# Editing a nanobody against a phosphopantetheine-binding protein

The target is a phosphopantetheine-binding protein from a Caulobacter species.

Target sequence: MSAQAMVKQDGGQDSVRRVLALVDAMLARKQRPAAAPDGDLREAGLSSLDTVNLMLAVEGEFDLFLPQDEMTPENFRSAEAIARLVERVA

Starting nanobody, numbered sequentially rather than by an antibody scheme: QVQLQESGGGLVQPGGSLRLSCAASGFTSDRGSMRWYRQAPGEEREFVAFIVDWIGYTNYADSVKGRFTISRDNGKNTLYLQMNSLKPEDTAVYFCVARWSPGGESWGQGTQVTVSS

Backbone model:
Amino acid sequence: MSAQAMVKQDGGQDSVRRVLALVDAMLARKQRPAAAPDGDLREAGLSSLDTVNLMLAVEGEFDLFLPQDEMTPENFRSAEAIARLVERVA
Amino acid sequence: QVQLQESGGGLVQPGGSLRLSCAASGFTSDRGSMRWYRQAPGEEREFVAFIVDWIGYTNYADSVKGRFTISRDNGKNTLYLQMNSLKPEDTAVYFCVARWSPGGESWGQGTQVTVSS
Repeated sequence: MSAQAMVKQDGGQDSVRRVLALVDAMLARKQRPAAAPDGDLREAGLSSLDTVNLMLAVEGEFDLFLPQDEMTPENFRSAEAIARLVERVA
Repeated sequence: QVQLQESGGGLVQPGGSLRLSCAASGFTSDRGSMRWYRQAPGEEREFVAFIVDWIGYTNYADSVKGRFTISRDNGKNTLYLQMNSLKPEDTAVYFCVARWSPGGESWGQGTQVTVSS
């Protein structure tokens, strides 16, 4: 089996899109508009508690158990930052 | 302390249906995520379905899309997996998992599902 035959559709845009779906669902519950891919999520309206819940949702979406030391404000600043984290740990 | 207990497994014919339940205790309903995994003998554990109930978001492994439905009883601590159109390839021990914070997780003991003609 070759490594290329094992690679799924894992382009960065797919990860960003999937993260944005989670973020936008949370923002919709808060009656806020959809986030830009590089938009700061706290400025978009997500609280610290929302960030914890987003982390849990990301784990389920990507079938990951994120290391505790990767759960930093920097890694969760935007959907793109989260997507980069997901791709690095996946 | 979160404790999980699966039930509803059993022997079923191909094409049949089963509904798995996962009762959670020590876990309040408006936090965290829950999901189902399965593991066949000699195989790695495989993701099946995921739900984040506070936003109503679900996701499924490609192999079960359209056949399995994950749900949670609103305001309850029970997770469900409705499995329809079962195939021999679905034979596995099914586990539920709850996550409530970074580093916090609980796994159930598992319930056996056997699909055999």

All structures and binding changes described here are computer predictions, not laboratory measurements.

## Round 1: W54Y and R99K

What happens when the binder takes W54Y in CDR2 and R99K in CDR3?

Predicted affinity falls, so the starting design remains the parent sequence. Tyr54 still rests against target Asn53 and reaches Leu49, but lacks Trp54's backbone hydrogen bond to target Arg29. Lys99 gives up a salt bridge with target Glu59 and lies against Phe65 instead. Binder Pro102 and Trp107 also lose their packing on target Met55 and Phe65, respectively. Either edit could be responsible.

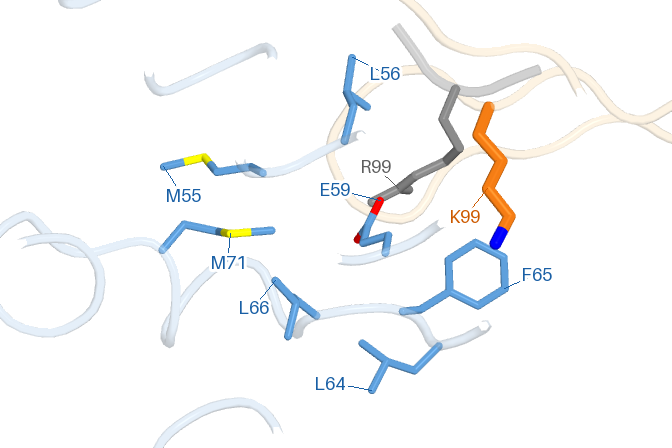
R99K is shown near target Met55, Glu59 and Phe65, with the old side chain gray, the new one orange and target residues blue. Each close-up shows one of several predicted models, with close polar atoms joined by dashes; the text goes by what most predictions agree on, which may be fewer bonds.

## Round 2: R99E and P102A

How does the binder respond to R99E and P102A, both in CDR3?

It is far less likely to bind, by the model, and both edits are dropped. In the parent sequence, Arg99 pairs with target Glu59 and Pro102 touches target Met55 and Met71. The variant cannot be placed reliably, so its contacts are unknown. Repulsion between the new glutamate and target Glu59 is plausible, though losing the proline may also matter.

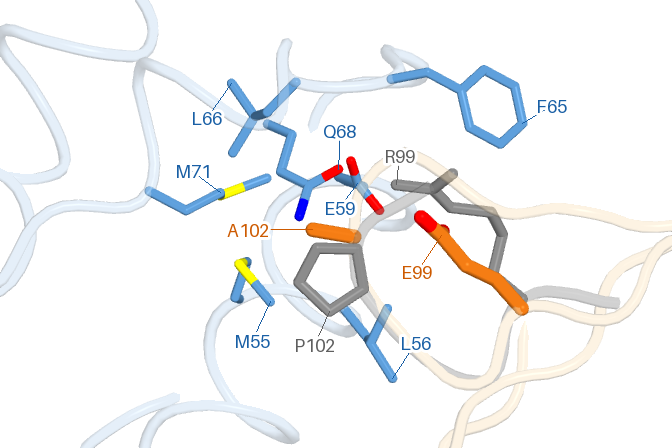
R99E and P102A are shown with target residues including Met55, Glu59 and Met71.

## Round 3: D53S

What does D53S, which removes a negative charge from CDR2, do?

Predicted affinity rises sharply, and D53S enters the parent sequence. Neither Asp53 nor Ser53 makes a steady target contact, but the binder settles into a different pose. Its Arg31 now meets target Asn53, while its Arg35 leaves target Phe65 to lie against Asp63 and hydrogen-bond to the Gly60 backbone. Binder Phe50 and Val52 lose their packing on target Ala57.

The benefit seems indirect. Serine may alter the loop's shape or ease the approach to an acidic surface.

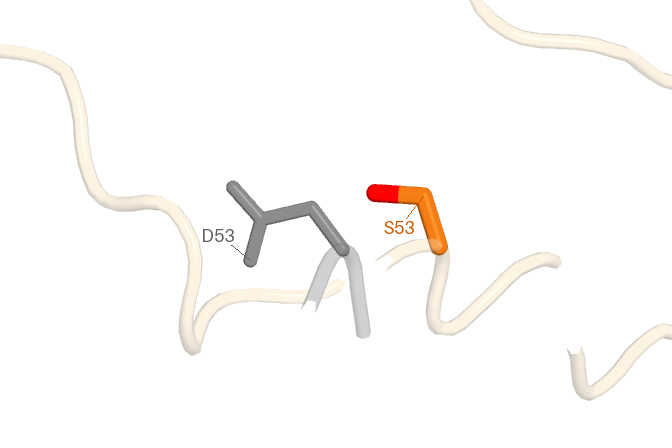
D53S is shown with no target residue near enough to draw.

## Round 4: W54F

What follows when W54F puts a smaller aromatic ring in CDR2?

The model makes binding far less likely, and Trp54 stays. In the parent sequence, it packs against target Met26, Arg29 and Asn53, and its backbone hydrogen-bonds to Arg29. Phe54 keeps only Asn53. The pose shifts, and binder Arg31 and Arg35 lose the contacts gained in round 3, although Arg35 finds a salt bridge with target Glu59. Tryptophan's larger ring system probably spans this patch better.

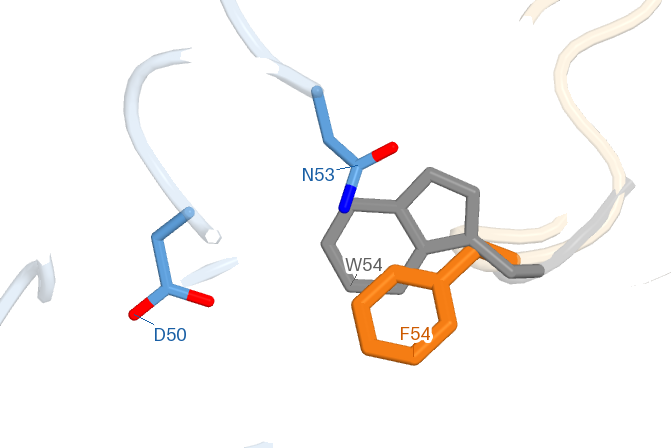
W54F appears beside target Asp50 and Asn53, with the old binder laid onto the new pose.

## Round 5: G32M, W54N and Y57L

How does G32M in CDR1 fare alongside W54N and Y57L in CDR2?

Predicted affinity falls steeply, and none is kept. Met32, like the glycine before it, only grazes target Leu56. Asn54 hydrogen-bonds to target Asn53 but loses Met26 and Arg29. Tyr57 packs against target Ala21, Leu22 and Glu61 and hydrogen-bonds to Glu61, whereas Leu57 merely brushes Leu22 and Ala57 in a shifted pose. Losing the aromatic rings is a likely cause, but the edits cannot be separated here.

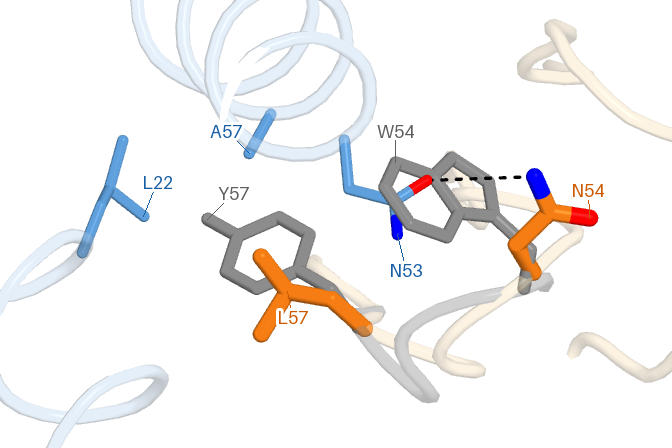
Y57L and W54N appear with target Leu22, Asn53 and Ala57, with the old binder laid onto the new pose.

## Round 6: G103R

What comes of adding a long, positive side chain to CDR3 with G103R?

Predicted affinity is about unchanged, and the parent sequence keeps Gly103. The glycine has only glancing contact with target Glu59 and Phe65. Arg103 hydrogen-bonds to the backbone of target Leu66, while binder Arg99 loses its packing on target Gly60. The gain and loss may offset each other.

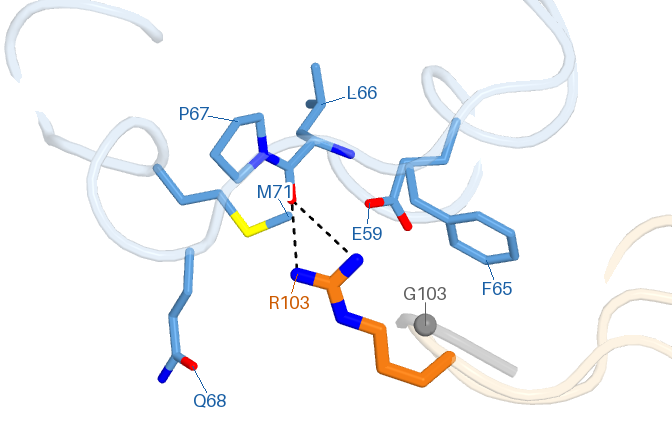
G103R is shown with target residues including Glu59, Phe65 and Leu66.

## Round 7: Y57I

What if Y57I replaces a CDR2 tyrosine with a branched hydrocarbon side chain?

Binding becomes much less likely, by the model, so Tyr57 remains. No dependable pose emerges for the variant. Isoleucine has neither the ring that lies along target Ala21, Leu22 and Glu61 nor a hydroxyl to offer Glu61, which suggests that one or both features matter.

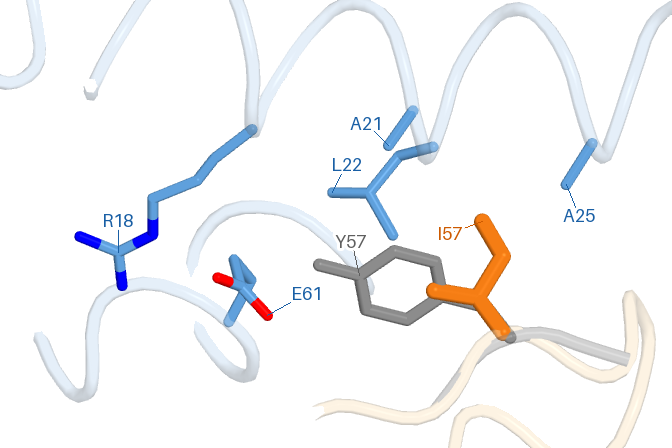
Y57I is laid onto the earlier design's pose, near target Ala21, Leu22 and Glu61.

## Round 8: I55L

Does it matter when I55L swaps one isomer for another in CDR2?

It brings a large fall in predicted affinity and is discarded. Ile55 sits against target Ala25, Met26 and Arg29, and Leu55 loses Arg29. The binder shifts, gaining some packing elsewhere but giving up the round 3 contacts of its Arg31 and Arg35. Since the two side chains are alike in size, the position of the branch appears to be important.

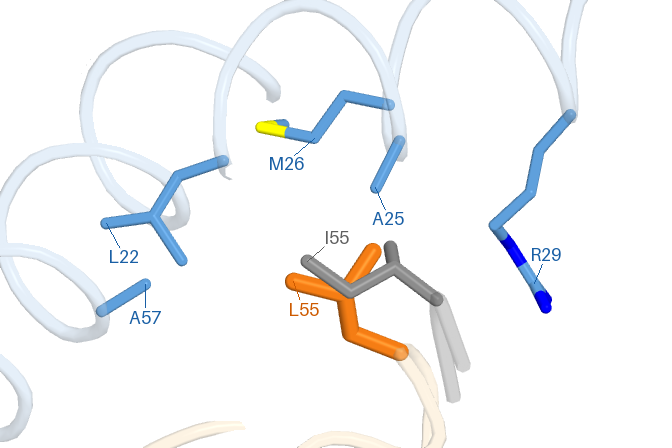
I55L is shown among target Leu22, Ala25, Met26, Arg29 and Ala57.

## Round 9: S33T and G104T

What do two threonines, S33T in CDR1 and G104T in CDR3, change?

The design is more likely to bind, by the model, and both edits join the parent sequence. Ser33 lightly touches target Gly60, and Thr33 extends that light touch to Leu56 and Ala57. Binder position 104 skims target Phe65 before and after. These faint contacts do not explain the gain or show which edit supplies it.

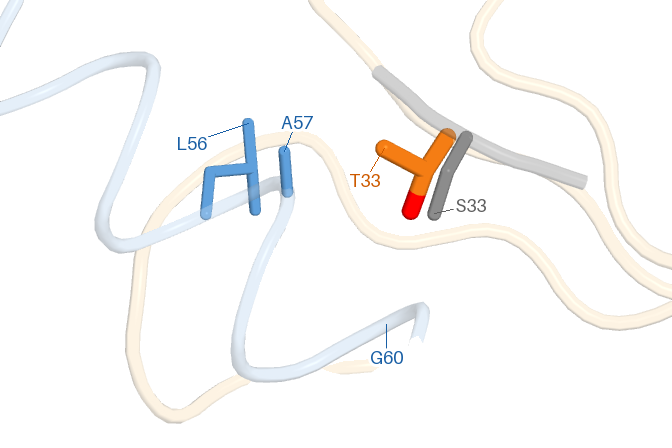
S33T is shown beside target Leu56, Ala57 and Gly60.

## Round 10: F50S

What is the effect of F50S, a small polar replacement in CDR2?

Predicted affinity drops a long way, and Phe50 is retained. Its ring lies on target Gly60 and Glu61, whereas Ser50 scarcely reaches Glu61. Glycine leaves a helix surface open to a flat ring, and serine is probably too small to cover it. A new contact between binder Ile55 and target Leu22 does not make up the difference.

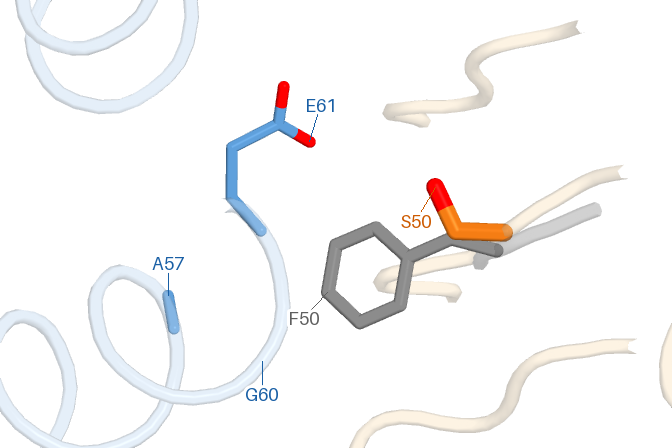
F50S is shown with target Ala57, Gly60 and Glu61.

## Round 11: T104Y

How does CDR3 take the bulkier side chain of T104Y?

By the model, binding is about as likely as before, so Thr104 stays. Threonine and tyrosine both make only marginal contact with target Phe65. The position seems to have room for a ring without putting it to use.

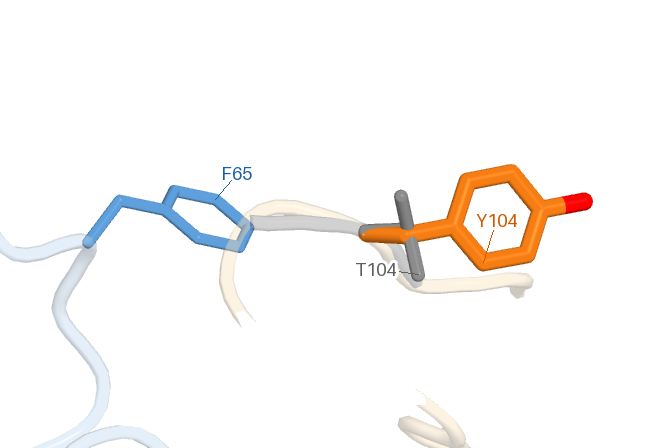
T104Y is shown next to target Phe65.

## Round 12: W54F and G103R

What happens when W54F and G103R are combined on the current parent sequence?

Predicted affinity falls, and the pair is set aside. Phe54 keeps the backbone hydrogen bond to target Arg29 this time, but again loses packing on Met26 and Arg29. Binder Arg31 also loses target Asn53. Arg103 preserves Gly103's backbone hydrogen bond to target Glu59 and adds a bond to the Leu66 backbone. Rounds 4 and 6, on an earlier parent sequence, point to W54F as the likelier cause.

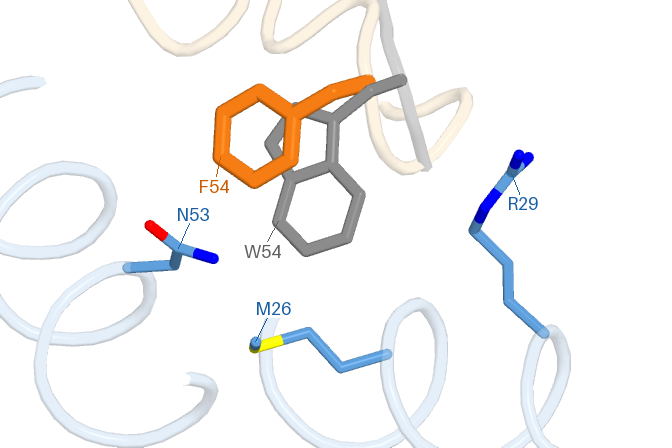
W54F is shown with target Met26, Arg29 and Asn53.

## Round 13: S101A, P102L and G103R

What results from the neighboring CDR3 edits S101A, P102L and G103R?

Predicted affinity rises, and all three are carried forward. Ala101, like serine, only brushes target Leu56. Where Pro102 packs on target Met71 alone, Leu102 covers Met55, Leu56 and Met71. Arg103 keeps the backbone bond to target Glu59, bonds to the Leu66 backbone and lies along Gln68 and Met71.

Leucine plausibly fills this hydrophobic patch better and may help seat the arginine, which makes little difference alone in round 6. No variant isolates that contribution.

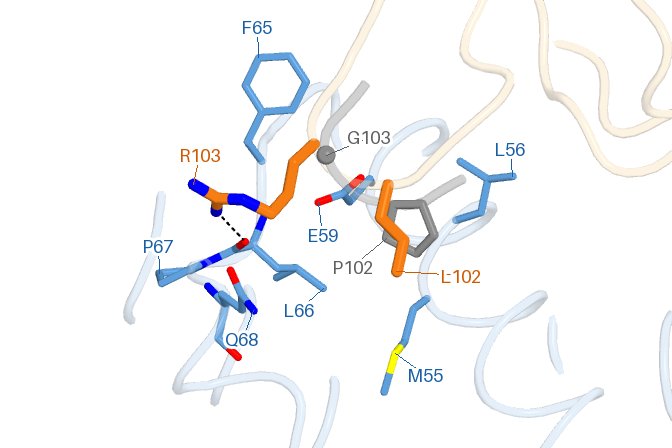
P102L and G103R are shown with target residues including Met55, Leu56, Leu66 and Gln68.

## Round 14: R99K, L102P and R103G

What if R99K accompanies the reversions L102P and R103G?

The variant is far less likely to bind, by the model, and the parent sequence stands. There, Arg99 forms a salt bridge with target Asp63, hydrogen-bonds to the Glu59 and Leu64 backbones, and packs on Glu59, Gly60, Asp63 and Phe65. Lys99 retains only the packing on Glu59 and Gly60, perhaps because its amine cannot bridge partners as arginine's broad guanidinium group does. Pro102 and Gly103 make only faint contacts, so the loss cannot be assigned to lysine alone.

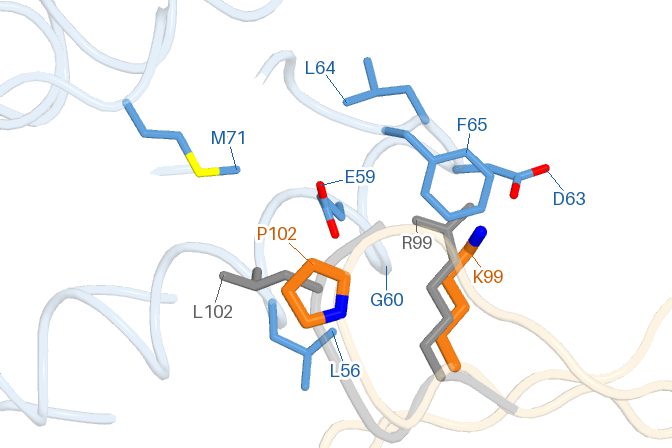
R99K and L102P are shown with target residues including Leu56, Glu59, Asp63 and Met71.

## Round 15: I55F

How does an aromatic ring, introduced by I55F, suit CDR2?

Predicted affinity declines, and Ile55 is kept. Phe55 maintains the contacts with target Ala25, Met26 and Arg29 and adds Leu22 and Ala57. The contacts therefore do not explain the result. Together with round 8, it suggests that isoleucine's shape matters more than the amount of surface touched.

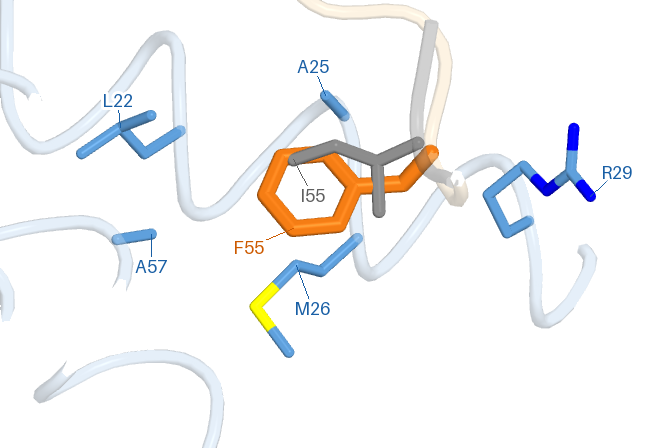
I55F is shown among target Leu22, Ala25, Met26, Arg29 and Ala57.

## Round 16: V52A, Y57A and R99L

Where do V52A and Y57A in CDR2, with R99L in CDR3, leave the binder?

Its predicted affinity falls sharply, and the edits are not adopted. The variant has no trustworthy pose. In the parent sequence, Val52 only skims target Leu22 and Ala57, while Tyr57 bonds to target Glu61 and Arg99 pairs with target Asp63. Losing Tyr57 and Arg99 is the likelier explanation, although each edit's share is unknown.

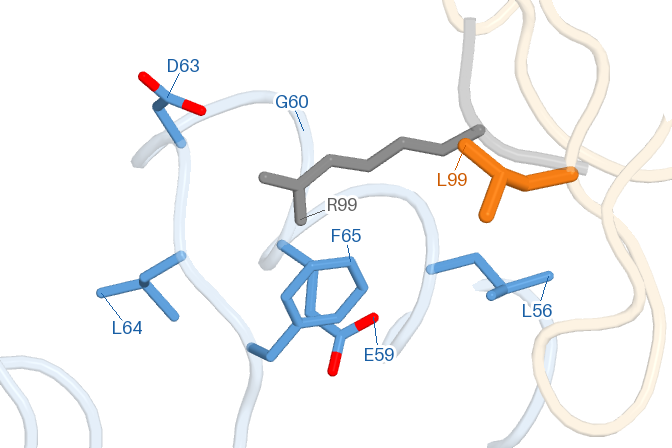
R99L is shown with target residues including Glu59, Asp63, Leu64 and Phe65.

## The final design

The best design overall comes from round 13 and carries S33T, D53S, S101A, P102L, G103R and G104T. By the model, it is far more likely to bind than the starting nanobody, and its interface is predicted with confidence.

Final sequence: QVQLQESGGGLVQPGGSLRLSCAASGFTSDRGTMRWYRQAPGEEREFVAFIVSWIGYTNYADSVKGRFTISRDNGKNTLYLQMNSLKPEDTAVYFCVARWALRTESWGQGTQVTVSS

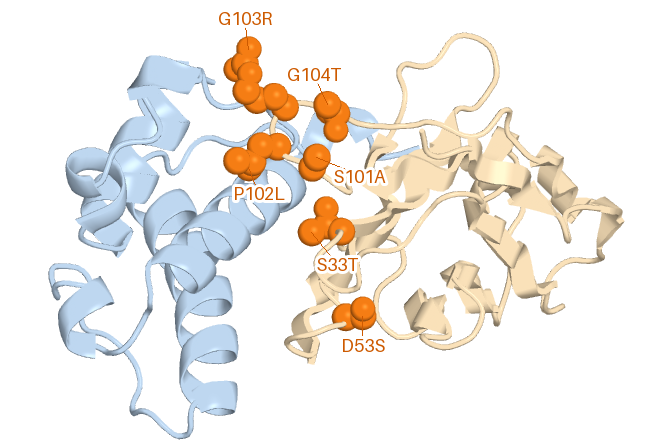
The final complex shows the target in pale blue and the binder in pale orange, with side chains that differ from the start as orange spheres.

## What this target wants from a binder

The predictions favor closely fitted aromatic and hydrophobic side chains in CDR2. Binder Phe50 covers target Gly60 and Glu61, and Trp54 spans target Met26, Arg29 and Asn53. Ile55 fits against target Ala25, Met26 and Arg29, while Tyr57 combines ring packing with a hydrogen bond to target Glu61. At binder position 53, neutral serine is strongly favored over aspartate despite making no steady contact.

The target's acidic stretch from Glu59 to Asp63 appears to suit positive charges and hydrogen-bond donors. Binder Arg35 and Arg99 pair with target Asp63 and bond to nearby backbone, while binder Tyr37 and Asn59 bond to target Asp63 and Glu61, respectively. Of these binder positions, only 99 is varied, and never alone.

In CDR3, the favored combination includes Ala101, a hydrophobic Leu102 on target Met55, Leu56 and Met71, and a long Arg103 reaching the target's Leu66 backbone. Binder Thr33 and Thr104 are favored as a pair, though position 104 also tolerates tyrosine.

The predictions argue against shrinking the binder's aromatic side chains at 50, 54 and 57, or exchanging Ile55 for leucine or phenylalanine. Every variant that replaces Arg99 also fares worse. On this surface, a chemically similar residue is not necessarily a safe substitute, and extra contacts do not guarantee higher predicted affinity.